The starting design was a nanobody modelled against a bacterial glycosyltransferase subfamily 4-like N-terminal domain-containing protein. Every structure and effect described here came from computer prediction, not from measurement.

Target sequence: MKIAHLVLSNVYAGIEQHVNELILEQQKECEVILICNAEIEDKFDSSNIVIIKNFSRKSPLGLLKLFLLIKKMNLDLIHTHGSKTSSIINSIRKLINIKHVATAHGIKKKTTPFLKADNCTWY

Starting nanobody: QVQLQESGGGLVQAGGSLRLSCAVSGITNYTGDLYWYRQAPGKQRELVAIIYKKGRTDYADSAKGRFTISRDNTKNTVYLQMDNLKPEDTAVYYCNAPRFLHDYWGQGTQVTVSS

Here is the predicted structure of the unmutated complex.
Amino acid sequence: MKIAHLVLSNVYAGIEQHVNELILEQQKECEVILICNAEIEDKFDSSNIVIIKNFSRKSPLGLLKLFLLIKKMNLDLIHTHGSKTSSIINSIRKLINIKHVATAHGIKKKTTPFLKADNCTWY
Amino acid sequence: QVQLQESGGGLVQAGGSLRLSCAVSGITNYTGDLYWYRQAPGKQRELVAIIYKKGRTDYADSAKGRFTISRDNTKNTVYLQMDNLKPEDTAVYYCNAPRFLHDYWGQGTQVTVSS
Repeated sequence: MKIAHLVLSNVYAGIEQHVNELILEQQKECEVILICNAEIEDKFDSSNIVIIKNFSRKSPLGLLKLFLLIKKMNLDLIHTHGSKTSSIINSIRKLINIKHVATAHGIKKKTTPFLKADNCTWY
Repeated sequence: QVQLQESGGGLVQAGGSLRLSCAVSGITNYTGDLYWYRQAPGKQRELVAIIYKKGRTDYADSAKGRFTISRDNTKNTVYLQMDNLKPEDTAVYYCNAPRFLHDYWGQGTQVTVSS
């Protein structure tokens, strides 16, 4: 199973630290890729990271580049963190037949997450 | 280009120790994640230990307290120290350097623990 996490934060804080711990647990059972900005890349323990540069969701070229990148990964699931990242994936999801899990805030547990097949919004 | 070579396997009595080495060549300062796996005959390959780029480590339950993964950047080598070995530790041990587009695997080194 091949999972990607999309984090477009410019700072490393509580959400990003939670994502770091989630990735480390998932790496024990799955291939896990982190997609993030260069500014926070060195804060994560994993080295399986793809850096997105100068991304804009309002740019058709930027969306195309992201789509092609995701296609190359052959993912089973993409997990977006925050509303902006969820919106980006929703913009291209008809072109990428990949399961999408979205988290807004409040991922509370470090247990092996149950991956949901539907696109749920969490509070 | 990048190559992984395991060494240090062999035959040892139960309760004994071995140190496996994973030498990385084709790149001068490999600092990425490195995994040790093992595979016994007729079984699926299983994770044993991980060392991450920042030095954090994780272990499978079967390895905790007995095995230690470590890195020597001056030798471009990752080690697996295996203590208090048991017959069920008998397997081929592989090192793996996962990458987005290209996984690198060693050829494996045989570890045999006699009772």

Residues are numbered sequentially along each chain, not by an antibody scheme. The nanobody sat across the target's F44 to N48 loop and the helix bearing E21 to K28. From CDR1, D33 hydrogen bonded to target S46 and S47, and both D33 and Y35 bonded to target Q27.

In CDR2, Y52 lay against target L24 and D45, while K53 and K54 bonded to the target backbone. Salt bridges joined binder K53 to target E41, and binder R56 to target E21 and D45. Binder L47 and D58 rested on target K28, and F100 of CDR3 met a hydrophobic patch of target I33, V50, L69 and M73.

## Mutant 1

With the substitutions D58K, P98K and F100E, predicted binding was far stronger than at the start. K58 kept the contact with target K28, reached L24 and formed a salt bridge with E25, so a positive charge plausibly suited this site. K98 lay against target E31 and N48, where proline had made no steady contact, while E100 gave up the hydrophobic patch.

The pose also shifted. Target Q27 now touched binder I50 and hydrogen bonded to Y52 instead of D33 and Y35, and binder K53 lost its salt bridge. No substitution could be credited alone, and all three were carried forward in the current lead.

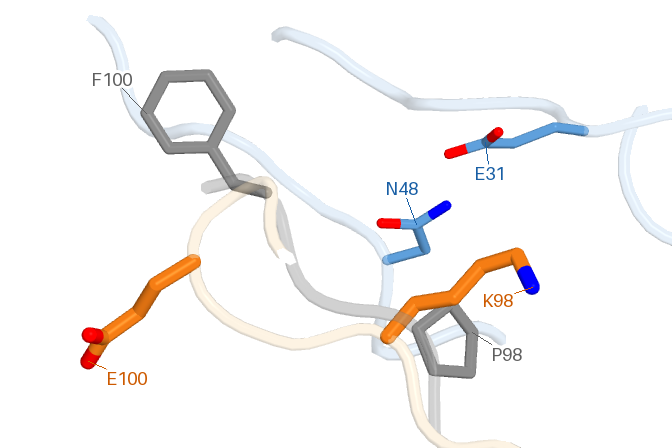
F100E and P98K near target E31 and N48, with the old binder laid onto the new pose, old side chains in gray, new ones in orange and target residues in blue. The close-ups each come from a single predicted structure, whose polar contacts are dashed; the text follows the consensus of the predictions, so the two can differ.

## Mutant 2

The combination of D33N, Y35N and Y52F scored far below the current lead. N33 kept the bonds to target S46 and S47, and binder Y35 had only grazed the target. F52 preserved the ring's packing but, lacking a hydroxyl, lost the hydrogen bond to target Q27. That bond or the charge on binder D33 may have mattered.

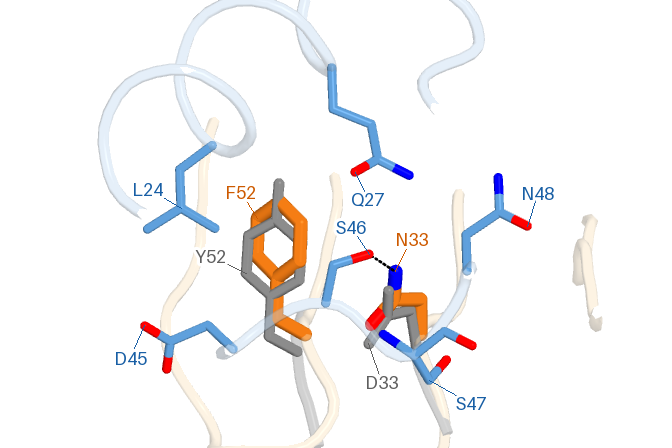
D33N and Y52F beside target L24, Q27 and D45 to N48.

## Mutant 3

Together, Y52R and K98P were predicted to impair binding severely. The mutant could not be placed reliably, so its contacts were unknown. Arginine replaced a ring that had fitted against target L24, Q27, D45 and S46, and proline removed the lysine beside target E31 and N48. Either loss could have contributed.

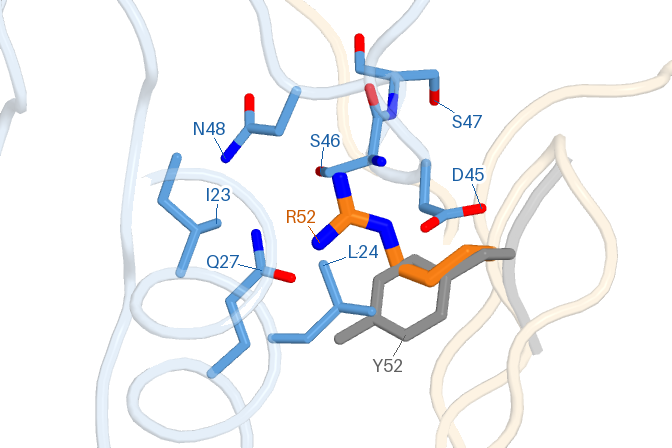
Y52R laid onto the earlier pose, near target L24, Q27, D45 and S46.

## Mutant 4

Predicted binding was much weaker with D33E, I50G and R56D, and no dependable pose emerged. R56D put a negative charge where arginine had paired with target E21 and D45, probably turning attraction into repulsion. Glycine also removed the side chain resting on target Q27, and glutamate lengthened the one bonded to target S46 and S47.

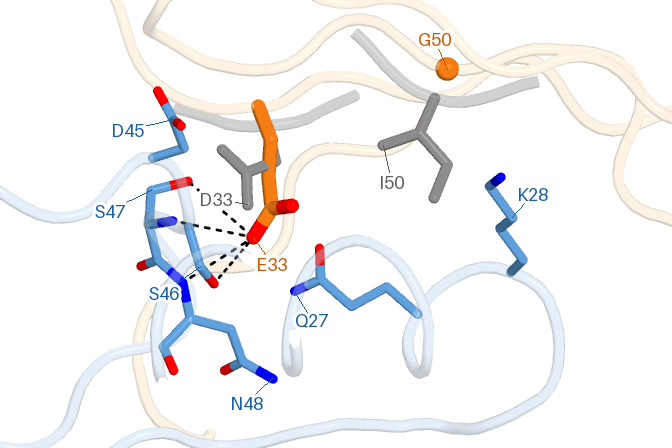
D33E and I50G with target Q27, K28 and D45 to N48.

## Mutant 5

A mutant carrying Y30T, I50A and Y52H scored far below the current lead. Its placement was uncertain. Binder Y30 had only brushed target S47, whereas I50 and Y52 had both pressed against target Q27. Two smaller side chains may have left that glutamine poorly supported.

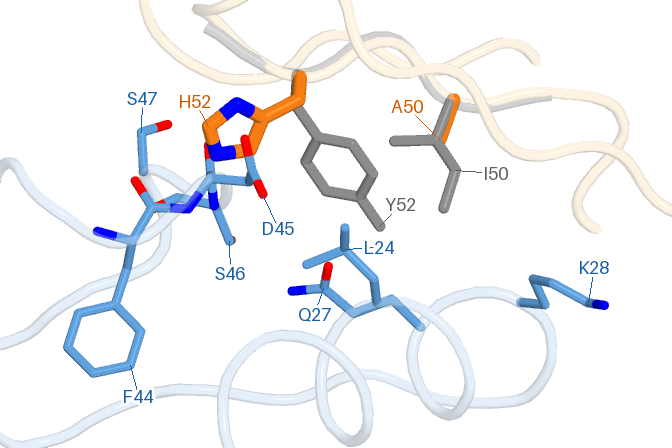
Y52H and I50A laid onto the earlier pose, near target L24, Q27, K28 and F44 to S47.

## Mutant 6

Y35I with K54P made predicted binding weaker. Binder K54 had hydrogen bonded to the backbone of target D42 and K43, but proline, which cannot donate a hydrogen bond, simply lay against D45. I35 made no steady contact, and binder K53 slipped off target S47. The missing backbone bonds offered the likeliest explanation.

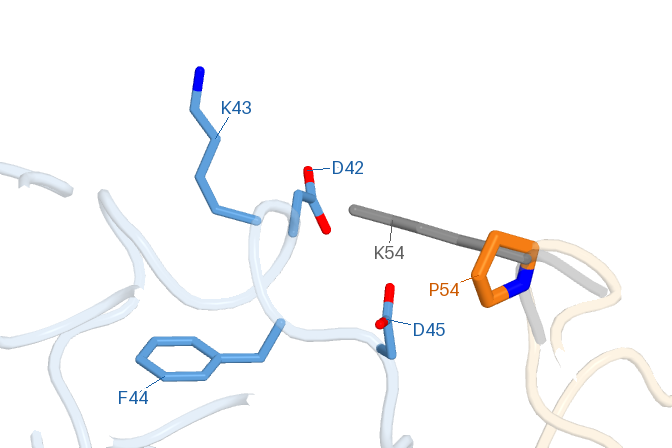
K54P beside target D42, K43, F44 and D45.

## Mutant 7

Pairing D33Q with K54G was predicted to impair binding greatly, and left no trustworthy pose. Glycine had no side chain to reach the backbone of target D42 and K43. Glutamine, longer than aspartate and uncharged, may have fitted poorly against target S46 and S47.

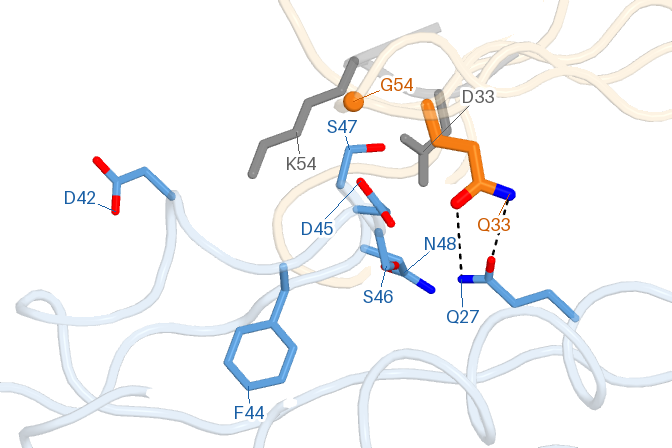
D33Q and K54G near target Q27, D42 and F44 to N48.

## Mutant 8

Y30M, I50V and Y52F together scored far below the current lead. The pose was unresolved, although two of the substitutions were conservative. Valine shortened one side chain touching target Q27, and phenylalanine removed the hydroxyl bonded to it. This suggested a closely fitted site, though an effect of Y30M could not be excluded.

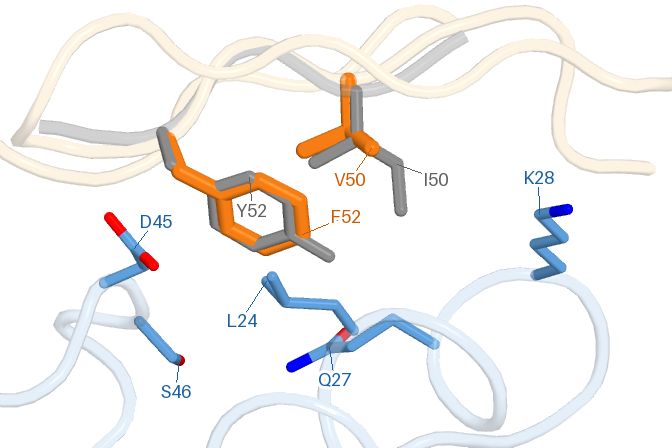
Y52F and I50V with target L24, Q27, K28, D45 and S46.

## Mutant 9

When Y30M was combined with Y52L, predicted binding was far weaker. No reliable arrangement was found, even with binder I50 intact. Leucine offered neither tyrosine's flat ring nor its hydroxyl for target Q27, so hydrophobic character alone seemed insufficient, with Y30M again a possible contributor.

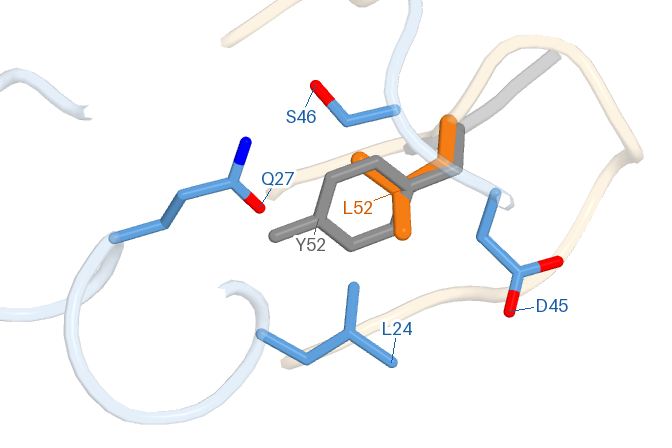
Y52L among target L24, Q27, D45 and S46.

## Mutant 10

The substitutions Y30L, D33N and Y52G were predicted to impair binding heavily. The complex could not be modelled with confidence. Glycine removed the whole side chain that had spanned the target's helix and loop, probably leaving a gap, while asparagine removed the charge beside target S46 and S47.

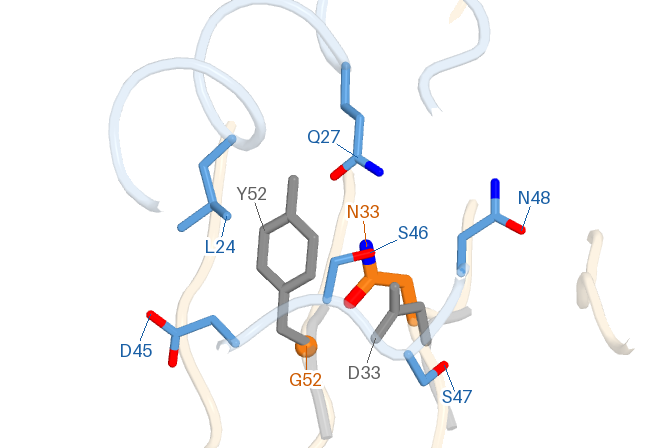
D33N and Y52G laid onto the earlier pose, near target L24, Q27 and D45 to N48.

## Mutant 11

With D33T and K54R, the nanobody scored far below the current lead and had no settled pose. Threonine can hydrogen bond, but its branched shape may not have reproduced aspartate's bonds to target S46 and S47. Arginine kept the positive charge but presented a bulkier group to target D42 and K43.

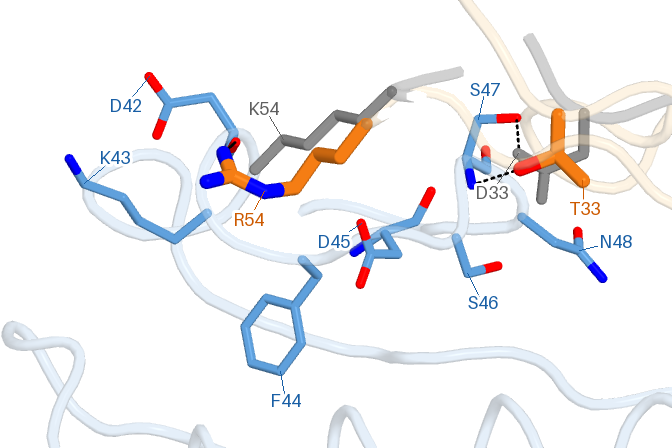
D33T and K54R along target D42 to N48.

## Mutant 12

Predicted binding became much weaker after R56P and D103W, and the pose was uncertain. Tryptophan removed a negative charge that had sat close to target E31, which in principle could help. Any such benefit was presumably outweighed by its bulk, or by losing the arginine that bridged target E21 and D45.

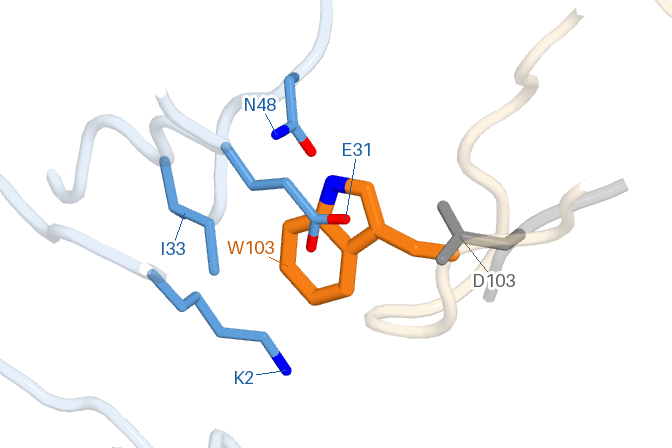
D103W near target K2, E31, I33 and N48.

## Mutant 13

I50H, R56F and Y59D were jointly predicted to impair binding sharply. Without a dependable pose, the causes could only be inferred. Phenylalanine might have covered target L24 but could not replace arginine's salt bridges. Histidine changed the shape facing target Q27, while binder Y59 had scarcely reached target K28.

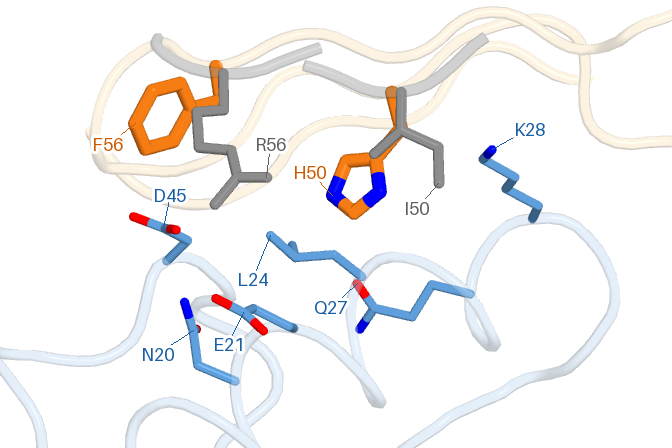
R56F and I50H with target E21, L24, Q27, K28 and D45.

## Mutant 14

The pair D33S and L101F scored far below the current lead. It could not be positioned reliably. Serine may have been too short to maintain the bonds to target S46 and S47. Binder L101 had nestled against target V50, K72 and M73, where a larger, rigid ring might not have fitted.

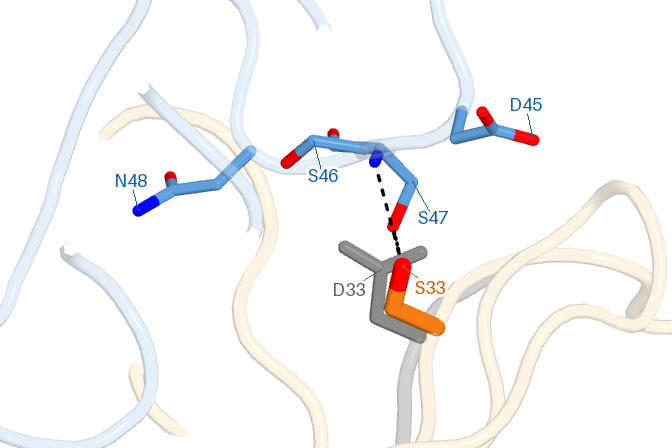
D33S beside target D45, S46, S47 and N48.

## Mutant 15

For D33L with K54R, predicted binding was far weaker, and no clear pose resulted. Leucine is close to aspartate in shape, but its side chain cannot hydrogen bond to the target's serines. Because K54R was only tested alongside a substitution at binder D33, its own effect remained unknown.

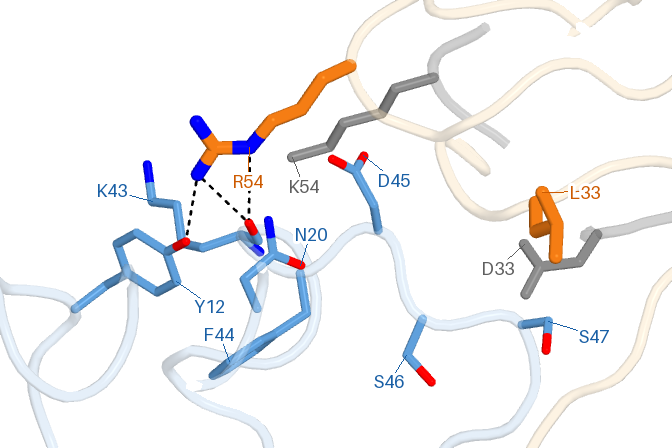
D33L and K54R near target N20 and K43 to S47.

## Mutant 16

Combining I50L, R56I and L101F was predicted to impair binding greatly. The placement was again doubtful. Isoleucine could not pair with target E21 and D45, a shortcoming shared by every replacement for binder R56. The other substitutions reshaped side chains facing target Q27 and the patch around V50, and may have added to the cost.

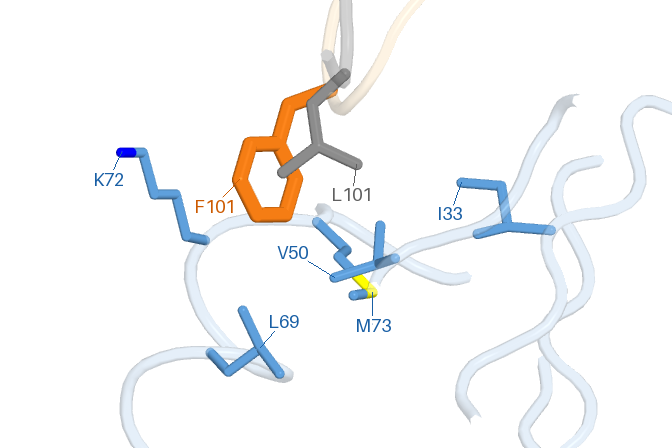
L101F with target I33, V50, L69, K72 and M73.

## Mutant 17

Together, K53R and D103Q were predicted to improve binding. Binder K53 had bonded to the backbone of target F44 and touched D45 and S47. R53 gave up the D45 contact but bonded to the backbone of target E41, F44 and S46 and formed a salt bridge with E41. Arginine's broad, charged end suits several acceptors at once.

Meanwhile, Q103 hydrogen bonded to target E31, replacing a likely repulsion between two acids. Either substitution could have supplied the gain, and both were carried forward in the current lead.

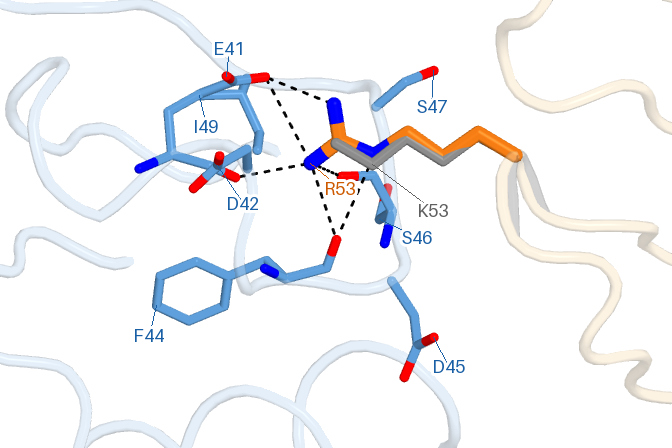
K53R among target E41, D42 and F44 to S47.

## Mutant 18

A mutant with G32P, Y52L and Y59F scored far below the current lead. L52 still touched target L24 and D45 but lost Q27 and S46, including the hydrogen bond to Q27, which probably explained much of the decline. Binder positions 32 and 59 stayed peripheral, and K98 left target N48. New bonds from binder Y30 to target S47 and binder Y35 to target Q27 did not compensate.

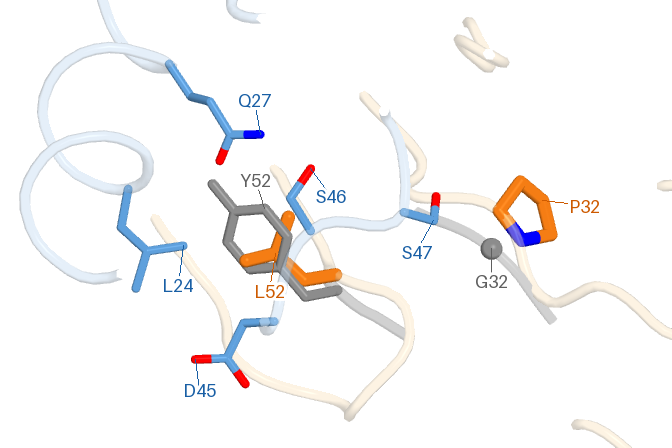
Y52L and G32P with target L24, Q27, D45, S46 and S47.

## The final design and its lessons

The best design overall was mutant 17, which carried K53R, D58K, P98K, F100E and D103Q. Its predicted binding was far stronger than that of the starting nanobody, and its interface was modelled with confidence.

Final nanobody: QVQLQESGGGLVQAGGSLRLSCAVSGITNYTGDLYWYRQAPGKQRELVAIIYRKGRTKYADSAKGRFTISRDNTKNTVYLQMDNLKPEDTAVYYCNAKRELHQYWGQGTQVTVSS

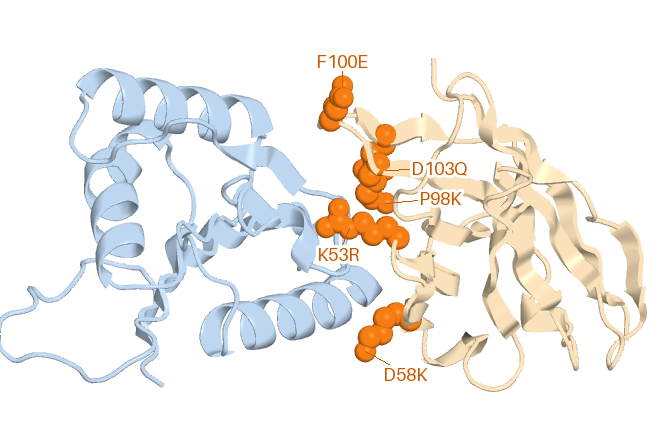
The whole final complex, with the target in pale blue, the binder in pale orange and side chains that differ from the start as orange spheres.

The predictions favored a core of aspartate at binder position 33 for target S46 and S47, with isoleucine at 50 and tyrosine at 52 for target Q27. Around it, they favored positive side chains facing an acidic surface: R53 for target E41 and nearby backbone, K54 for the backbone of target D42 and K43, R56 for target E21 and D45, and K58 for target E25. In CDR3, the preferred design placed K98 on target N48, L101 on target V50 and M73, and a neutral, polar Q103 beside target E31.

The predictions argued most consistently against replacing binder D33, I50, Y52 or R56, since every mutant that did so scored far lower, even with conservative substitutions. Substitutions always came in groups, so each position's role remained an inference. On that evidence, a designer should avoid reshaping the core, removing the tyrosine hydroxyl, or stripping positive charge from CDR2.